Engineer: A tyrosine on a target loop sits just where our minibinder's N-terminal tail meets its first helix. The target is a bacterial N-acetyltransferase domain-containing protein.

Target: MIHLVKVNGGNIYDILSLNVEESQKSFVSDNKTSLAEAYAAVTGGGHVFPFGIYDDDTPVGFVMIGFGTDEYWEDHPGVAEDNYNIWRFMIDFRYQNKGFGRAAMKLILDFVRTYPCGKADKCWISYEPENTVAEKLYSSFGFEPNGETDGNEIVAVLNL

Starting binder: MRRTYTEEGRRLVEQMYVLLDHLEYRRRRALEAGDDDPRTALRFTEEEARAYLRSQGLAELIPEFVAEQRRLGFIR

In silico complex, binder last:
């Protein structure tokens, strides 16, 4: 059974050990980078929720959910203001193509809709144009490009 | 990556990345010594932190790294 577990002192090393295929590393930062960025965001007044994605007791992935902006982020898209964000999302290469990504997306959106940082109109994600697997997954949940970019990535938005 | 950080933001990201890298090292050392409690590796001394940063060629980050480790409770 797929469920989310907050990153904590007991599981942090298991989460740090998760990897994507070498060919995918240009699309997603490693989890060490993601957790370091989460630290900076929180220190800068932002809100971040890092989770391990577990199939029973087995860590199979990682997701980092954000809300709003922070004082250290200079080039944020407009949709980032007062909205939820799926900031990082990966499934370990050993567990890909088994439906875990789709199952995790349901759980991620369930968490966002608990509004842990208050009611918001939108959830957004970004992905590289070349990442067609990610594009298909997110569009199947109702995310649609809004015309903004996040660096070189397409911004897609879901109305909550 | 795709975010552009202020100079202070980039420094914080780098500090925490080095901390997480060091925690992985300490975890490995603890396992080699037969201690499989993940929380044991979350503690280290200021001297250990300084030695690690020098070994990685990051001596210029030592003052900020040590201050942040103390703030987070990893160094007493």
């Amino acid at each position: 059974m797929i469920h989310l577990v907050k990153v904590n002192g007991g599981n942090i090393y298991d989460i740090l050990s998760l990897n994507v295929e070498e060919s995918q590393k240009s699309f997603v930062s490693d989890n060490k980078t993601s957790l370091a960025e989460a630290y900076a965001a929180v220190t800068g007044g932002g809100h971040v929720f890092p989770f391990g994605i577990y199939d029973d007791d087995t860590p199979v992935g990682f997701v980092m959910i954000g809300f709003g902006t922070d004082e250290y982020w200079e080039d944020h898209p407009g949709v980032a203001e007062d909205n939820y964000n799926i900031w990082r999302f990966m499934i370990d290469f050993r567990y890909q193509n088994k439906g875990f990504g789709r199952a995790a997306m349901k759980l991620i959106l369930d968490f966002v809709r608990t509004y842990p940082c208050g009611k918001a109109d939108k959830c957004w994600i970004s992905y590289e144009p070349e990442n067609t697997v990610a594009e298909k997954l997110y569009s199947s949940f109702g995310f649609e490009p809004n015309g903004e970019t996040d660096g070189n990535e397409i911004v897609a938005v879901l109305n909550l | 990556m795709r975010r552009t950080y202020t100079e202070e933001g980039r420094r914080l990201v780098e500090q925490m990345y080095v901390l997480l890298d060091h925690l992985e090292y300490r975890r490995r050392r603890a396992l080699e010594a037969g201690d499989d409690d993940p929380r044991t590796a979350l503690r280290f001394t200021e001297e250990e932190a300084r030695a690690y940063l020098r070994s990685q060629g990051l001596a210029e980050l030592i003052p900020e790294f040590v201050a942040e480790q103390r703030r987070l409770g990893f160094i007493r």

Analyst: That is target Tyr72. The binder's tail runs along its loop, while helix 1 lies across the target's helices from Tyr13 to Thr43. All structures and binding changes here are computed, and no measurement confirms them.

Engineer: With the starting binder as the parent sequence, what do Met16→Phe and Leu23→Glu in helix 1 do?

Analyst: The pair is predicted to bind worse. Phe16 adds target Leu35 to the methionine's partners, Ala36 and Tyr39, and Glu23 hydrogen-bonds to target Tyr13. Binder Pro38 loses target Gly10. Crowding by the ring or partial burial of the acid could be responsible.

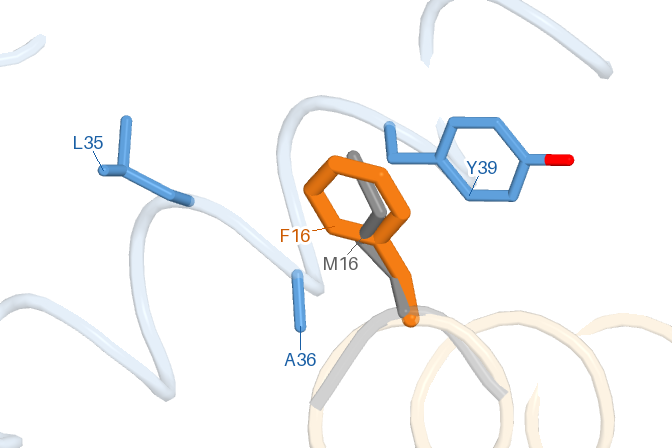
Met16→Phe beside target Leu35, Ala36 and Tyr39, with the old side chain gray, the new one orange and target residues blue. Throughout, dashed lines are the polar contacts of just the one model drawn; the text counts only contacts that most of the models share.

Engineer: How about Tyr5→Phe in the tail, with Leu23→His?

Analyst: Predicted affinity is about unchanged. Without the hydroxyl, Phe5 cannot hydrogen-bond to target Glu37, and it trades target Tyr72 for Ala40 and Trp87. His23 still rests on target Tyr13. New contacts at the tail's tip may offset the lost bond.

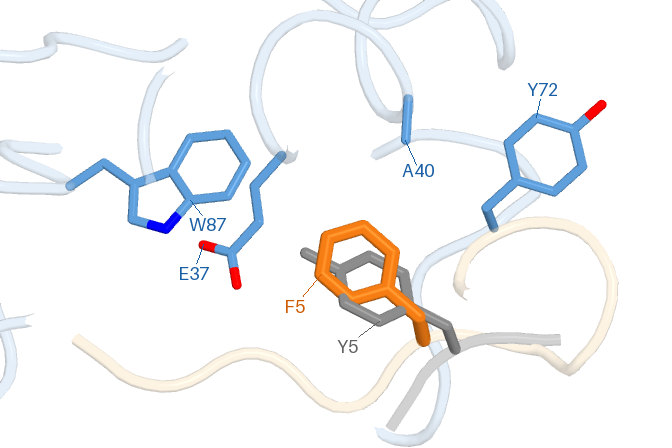
Tyr5→Phe with target Glu37, Ala40, Tyr72 and Trp87.

Engineer: And Arg3→Phe with Glu68→Trp in helix 3?

Analyst: No real change is predicted. Position 3 gives up a salt bridge to target Asp70 and packing against Trp73 and Trp87, moving to Gly151 and Glu153. Trp68 keeps target Tyr39 and adds Val42, which may compensate.

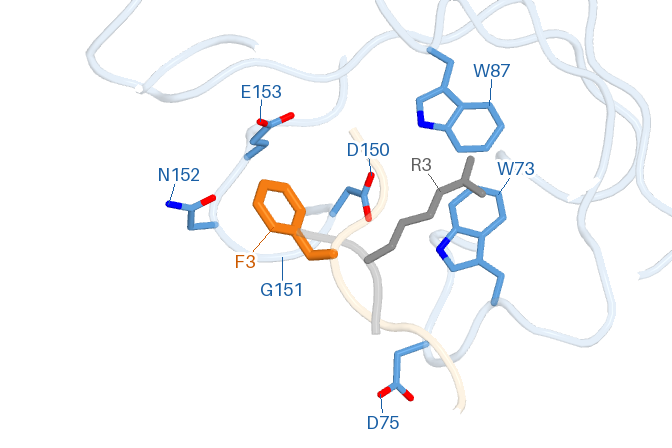
Arg3→Phe amid target Trp73, Trp87, Gly151 and Glu153.

Engineer: What about Arg39→Leu and Leu42→Pro, in the loop after helix 1?

Analyst: Predicted binding holds level. Leu39 settles on target Gly10, which the arginine only grazed, while Pro42 loses the leucine's contact with target Gly9 and binder Pro38 leaves Gly10.

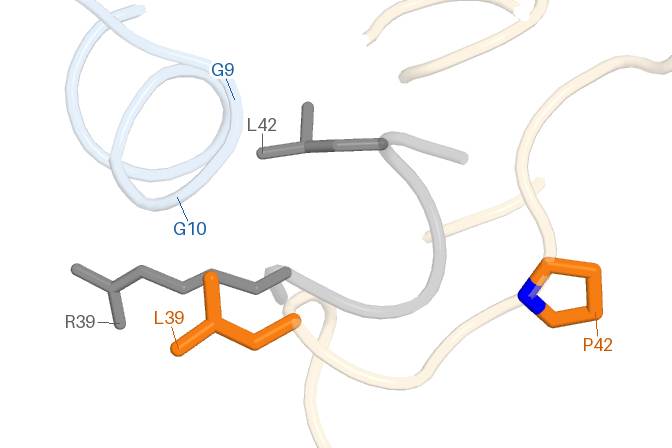
Arg39→Leu and Leu42→Pro near target Gly9 and Gly10, with the old binder overlaid on the new pose.

Engineer: What follows from Arg2→Tyr with Arg3→His?

Analyst: They are expected to make little difference. Tyr2 lies against target Asp150, Gly151 and Glu153, with a backbone hydrogen bond to Asp150, where arginine made only glancing contact. His3 keeps both target tryptophans but loses the Asp70 salt bridge.

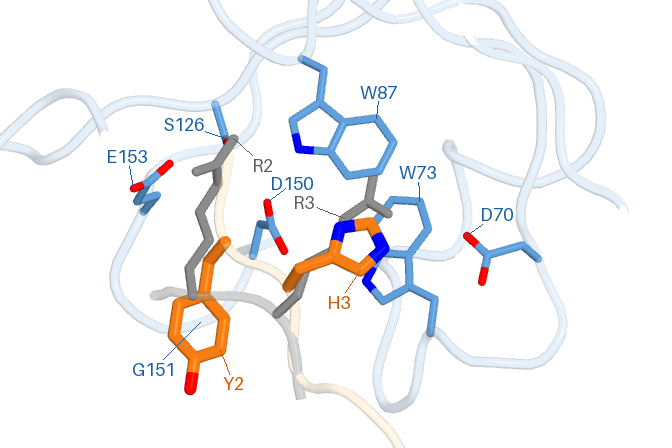
Arg2→Tyr and Arg3→His among target Asp70, Trp73, Trp87 and Asp150.

Engineer: Does Leu42→Ile alone matter?

Analyst: It is predicted to be neutral. The side chain shifts from target Gly9 to Tyr13, so either aliphatic shape seems acceptable.

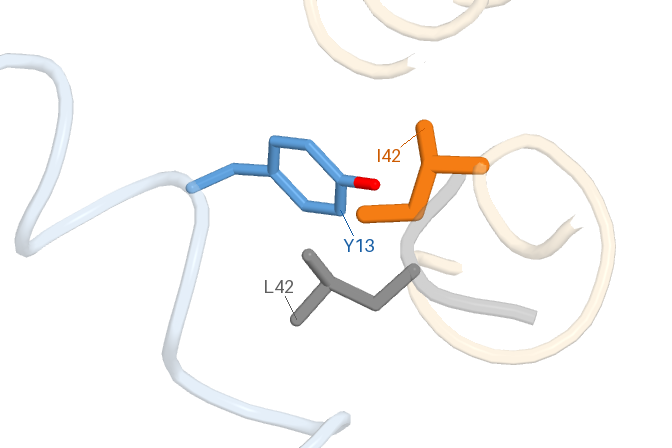
Leu42→Ile beside target Tyr13, with the old binder overlaid on the new pose.

Engineer: And Tyr5→Val alone?

Analyst: Predicted affinity stays much the same. Valine retains target Tyr72 but loses both the packing and the hydrogen bond with Glu37, which suggests that bond is dispensable.

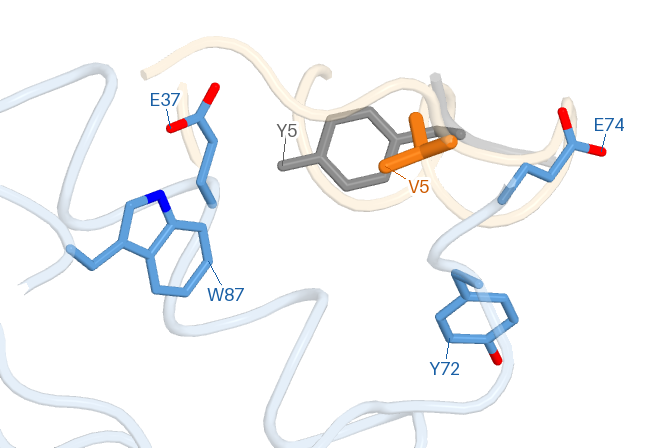
Tyr5→Val with target Glu37 and Tyr72.

Engineer: How do Thr4→Tyr and Pro38→Leu fare?

Analyst: They bring a large predicted loss. In the parent sequence, Thr4 hydrogen-bonds to the backbone of target Glu74 and to Asp75, while loop residue Pro38 sits against target Gly10 and Tyr13. The mutant cannot be placed reliably, so its contacts explain nothing.

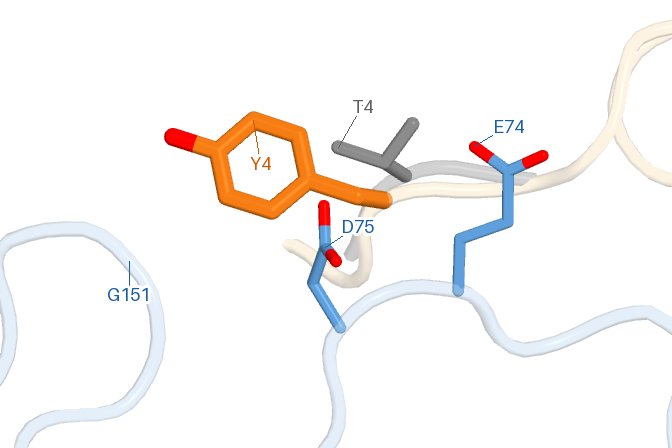
Thr4→Tyr near target Glu74, Asp75 and Gly151.

Engineer: What does Arg71→Leu do in helix 3?

Analyst: Predicted binding barely moves, consistent with neither side chain touching the target persistently.

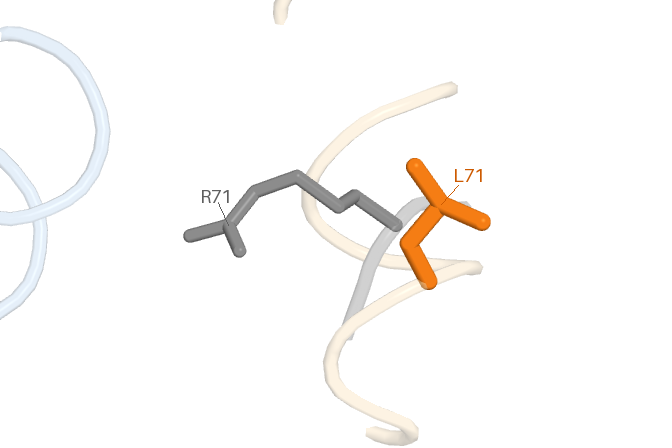
Arg71→Leu, with the old binder overlaid on the new pose and no target residue close enough to draw.

Engineer: Suppose Thr4→Tyr is paired with Met1→Ile?

Analyst: That trial is predicted to bind about as well as the parent sequence. Met1 only brushed target Arg88, whereas Ile1 nestles against Trp73, Asn85, Trp87 and Trp124. Tyr4 keeps the backbone bond to target Glu74 but loses Asp75. This casts suspicion on Pro38→Leu in the earlier loss, perhaps because proline's rigidity shapes its loop, though Ile1 could be masking a cost of Tyr4.

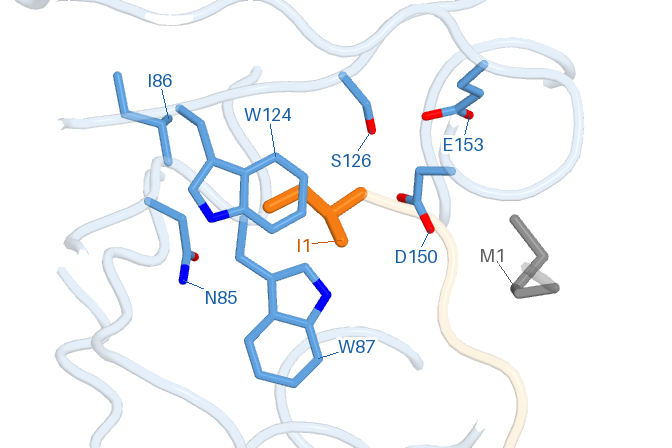
Met1→Ile by target Asn85, Trp87 and Trp124, with the old binder overlaid on the new pose.

Engineer: What about Met16→Ala?

Analyst: Predicted affinity increases, and this becomes the parent sequence. Alanine touches target Ala36 and Tyr39 just as methionine did, so a methyl group may simply let the helices fit more comfortably. Binder Ala41 and Leu42 also reach target Tyr13, although those contacts appeared in a neutral trial too.

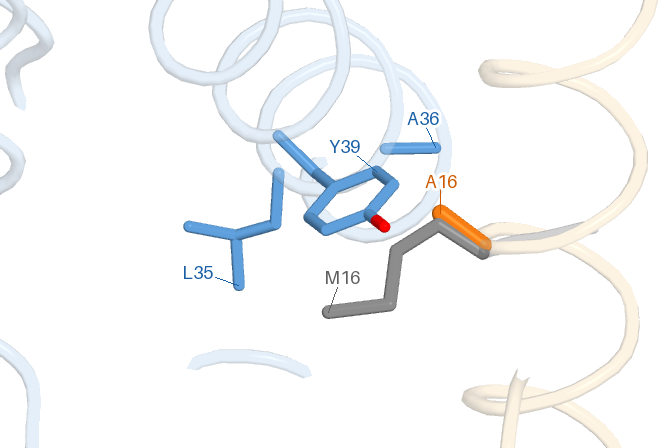
Met16→Ala facing target Leu35, Ala36 and Tyr39.

Engineer: On that background, what do Leu20→Glu and Leu23→Trp do in helix 1?

Analyst: They are predicted to bind far worse. Leu20 covered target Lys32, Leu35 and Ala36, but glutamate keeps only Lys32. Trp23 stays on target Tyr13 and adds Ile12, while binder Glu24 loses target Leu16 and binder Ala41 its bond to Tyr13. Putting charge on a hydrophobic patch is a plausible cause, though the bulky tryptophan may contribute.

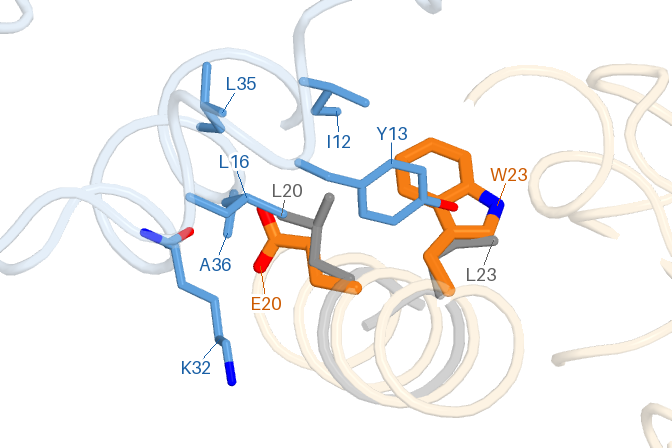
Leu20→Glu and Leu23→Trp with target Ile12, Tyr13, Lys32, Leu35 and Ala36.

Engineer: And Arg27→Trp, further along that helix, with Arg39→Leu?

Analyst: These are expected to hurt. Position 27 still meets target Tyr13 and position 39 target Gly9, but binder Ala41 loses its backbone bond to Tyr13. Since Leu39 was tolerated in an earlier pair, the tryptophan is the likelier cause, perhaps by disturbing the fit around that tyrosine.

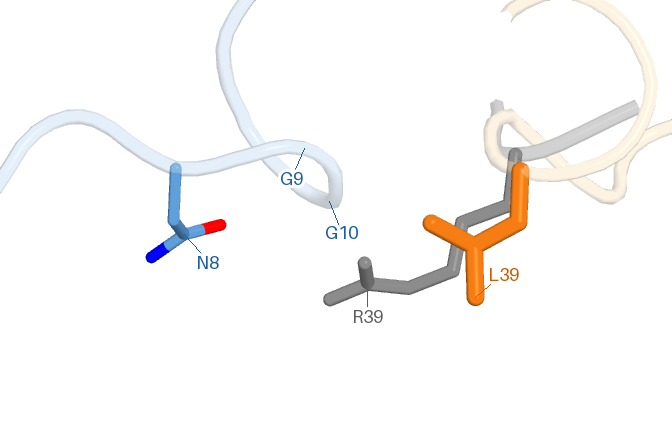
Arg39→Leu beside target Asn8, Gly9 and Gly10.

Engineer: How about Tyr17→Arg and Arg27→Gln, both in helix 1?

Analyst: Predicted affinity decreases. Tyr17 lay against target Lys32 and Thr33. Arginine gains a salt bridge to Asp30 and a hydrogen bond to Thr33, but brings positive charge close to Lys32. Gln27 keeps target Tyr13, and binder Leu20 loses target Leu35. Repulsion may outweigh the new bonds, or Arg27 may be missed.

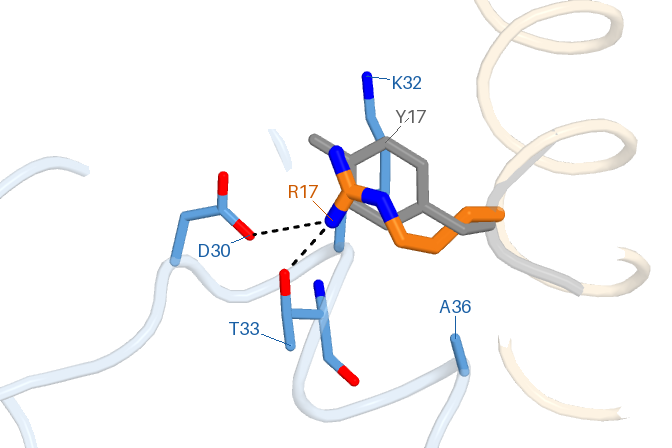
Tyr17→Arg among target Asp30, Lys32 and Thr33.

Engineer: What happens with Tyr5→Asp and Leu72→Ile?

Analyst: Neither gain nor loss is predicted. Asp5 leaves target Glu37 and hydrogen-bonds to the backbone of Tyr72, Glu74 and Asp75, despite the like charge of Glu74. Binder Thr4 loses its bonds to that loop, so the tail seems to exchange one grip for another. In helix 3, Ile72 keeps the leucine's contact with target Tyr39.

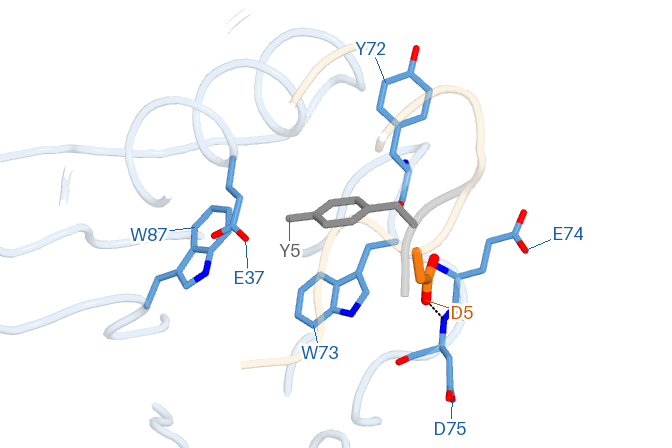
Tyr5→Asp with target Glu37, Tyr72, Glu74 and Asp75.

Engineer: And Asp21→Ser in helix 1, with Ala41→Ser in the following loop?

Analyst: The pair gives a predicted gain and becomes the parent sequence. Ser21 replaces a salt bridge to target Lys32 with a hydrogen bond, and binder Glu24 now also packs against that lysine. Ser41 keeps alanine's backbone bond to target Tyr13 and adds one through its hydroxyl. Small polar groups may suit both spots, but neither mutation is tested alone.

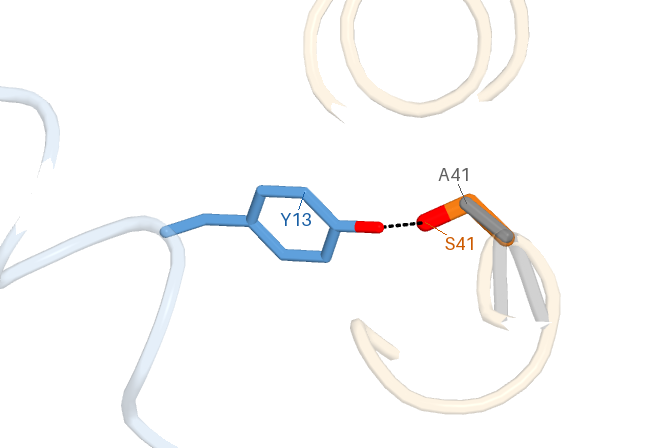
Ala41→Ser beside target Tyr13.

Engineer: What about Arg3→Tyr with Leu20→Phe?

Analyst: Together they are predicted to bind worse. Tyr3 keeps both target tryptophans and turns the Asp70 salt bridge into a hydrogen bond, while binder Thr4 loses target Asp75. Phe20 keeps leucine's partners and adds target Ile12. Other rings were tolerated at position 3, so overfilling at 20 is plausible but unproven.

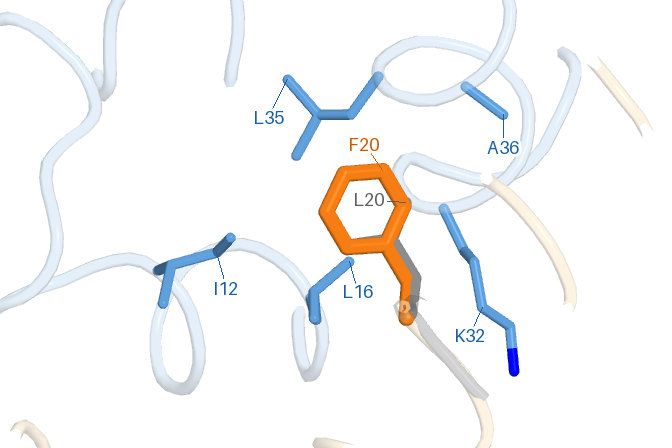
Leu20→Phe against target Ile12, Lys32, Leu35 and Ala36.

Engineer: Which design comes out best, and what does this target want?

Analyst: The one carrying Met16→Ala, Asp21→Ser and Ala41→Ser. It is predicted to bind far better than the start, with a confidently modelled interface.

Best binder: MRRTYTEEGRRLVEQAYVLLSHLEYRRRRALEAGDDDPRTSLRFTEEEARAYLRSQGLAELIPEFVAEQRRLGFIR

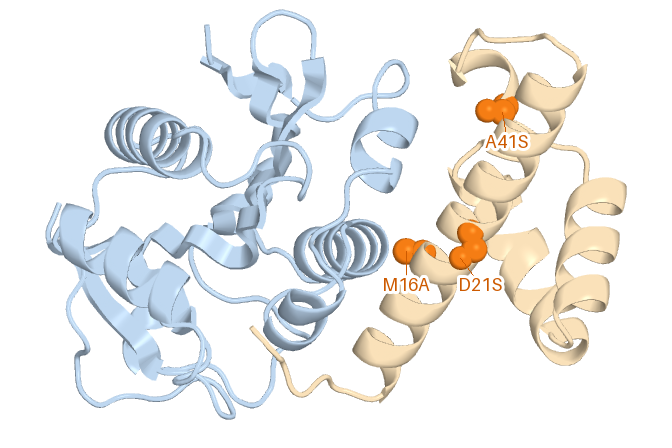
The final complex, with the target pale blue, the binder pale orange and side chains that differ from the start as orange spheres.

Analyst: The predictions favor a closely fitted helix 1, with a small side chain at 16 facing target Ala36 and Tyr39, leucine at 20 on Leu35 and Ala36, and Tyr17 beside Lys32. That lysine is met by binder Ser21 and Glu24. Around target Tyr13, they favor keeping binder Leu23, Arg27 and Pro38, with serine at 41. Binder Thr6 and Leu12 hold target Tyr72 throughout the improvements, though neither is varied, while the tail's earlier positions are more forgiving, especially 5.

The changes to avoid, all inferred from paired mutations, are large rings at 16, 20 or 27, acid at 20, positive charge at 17 and replacing Pro38. Extra contacts alone do not ensure a predicted gain.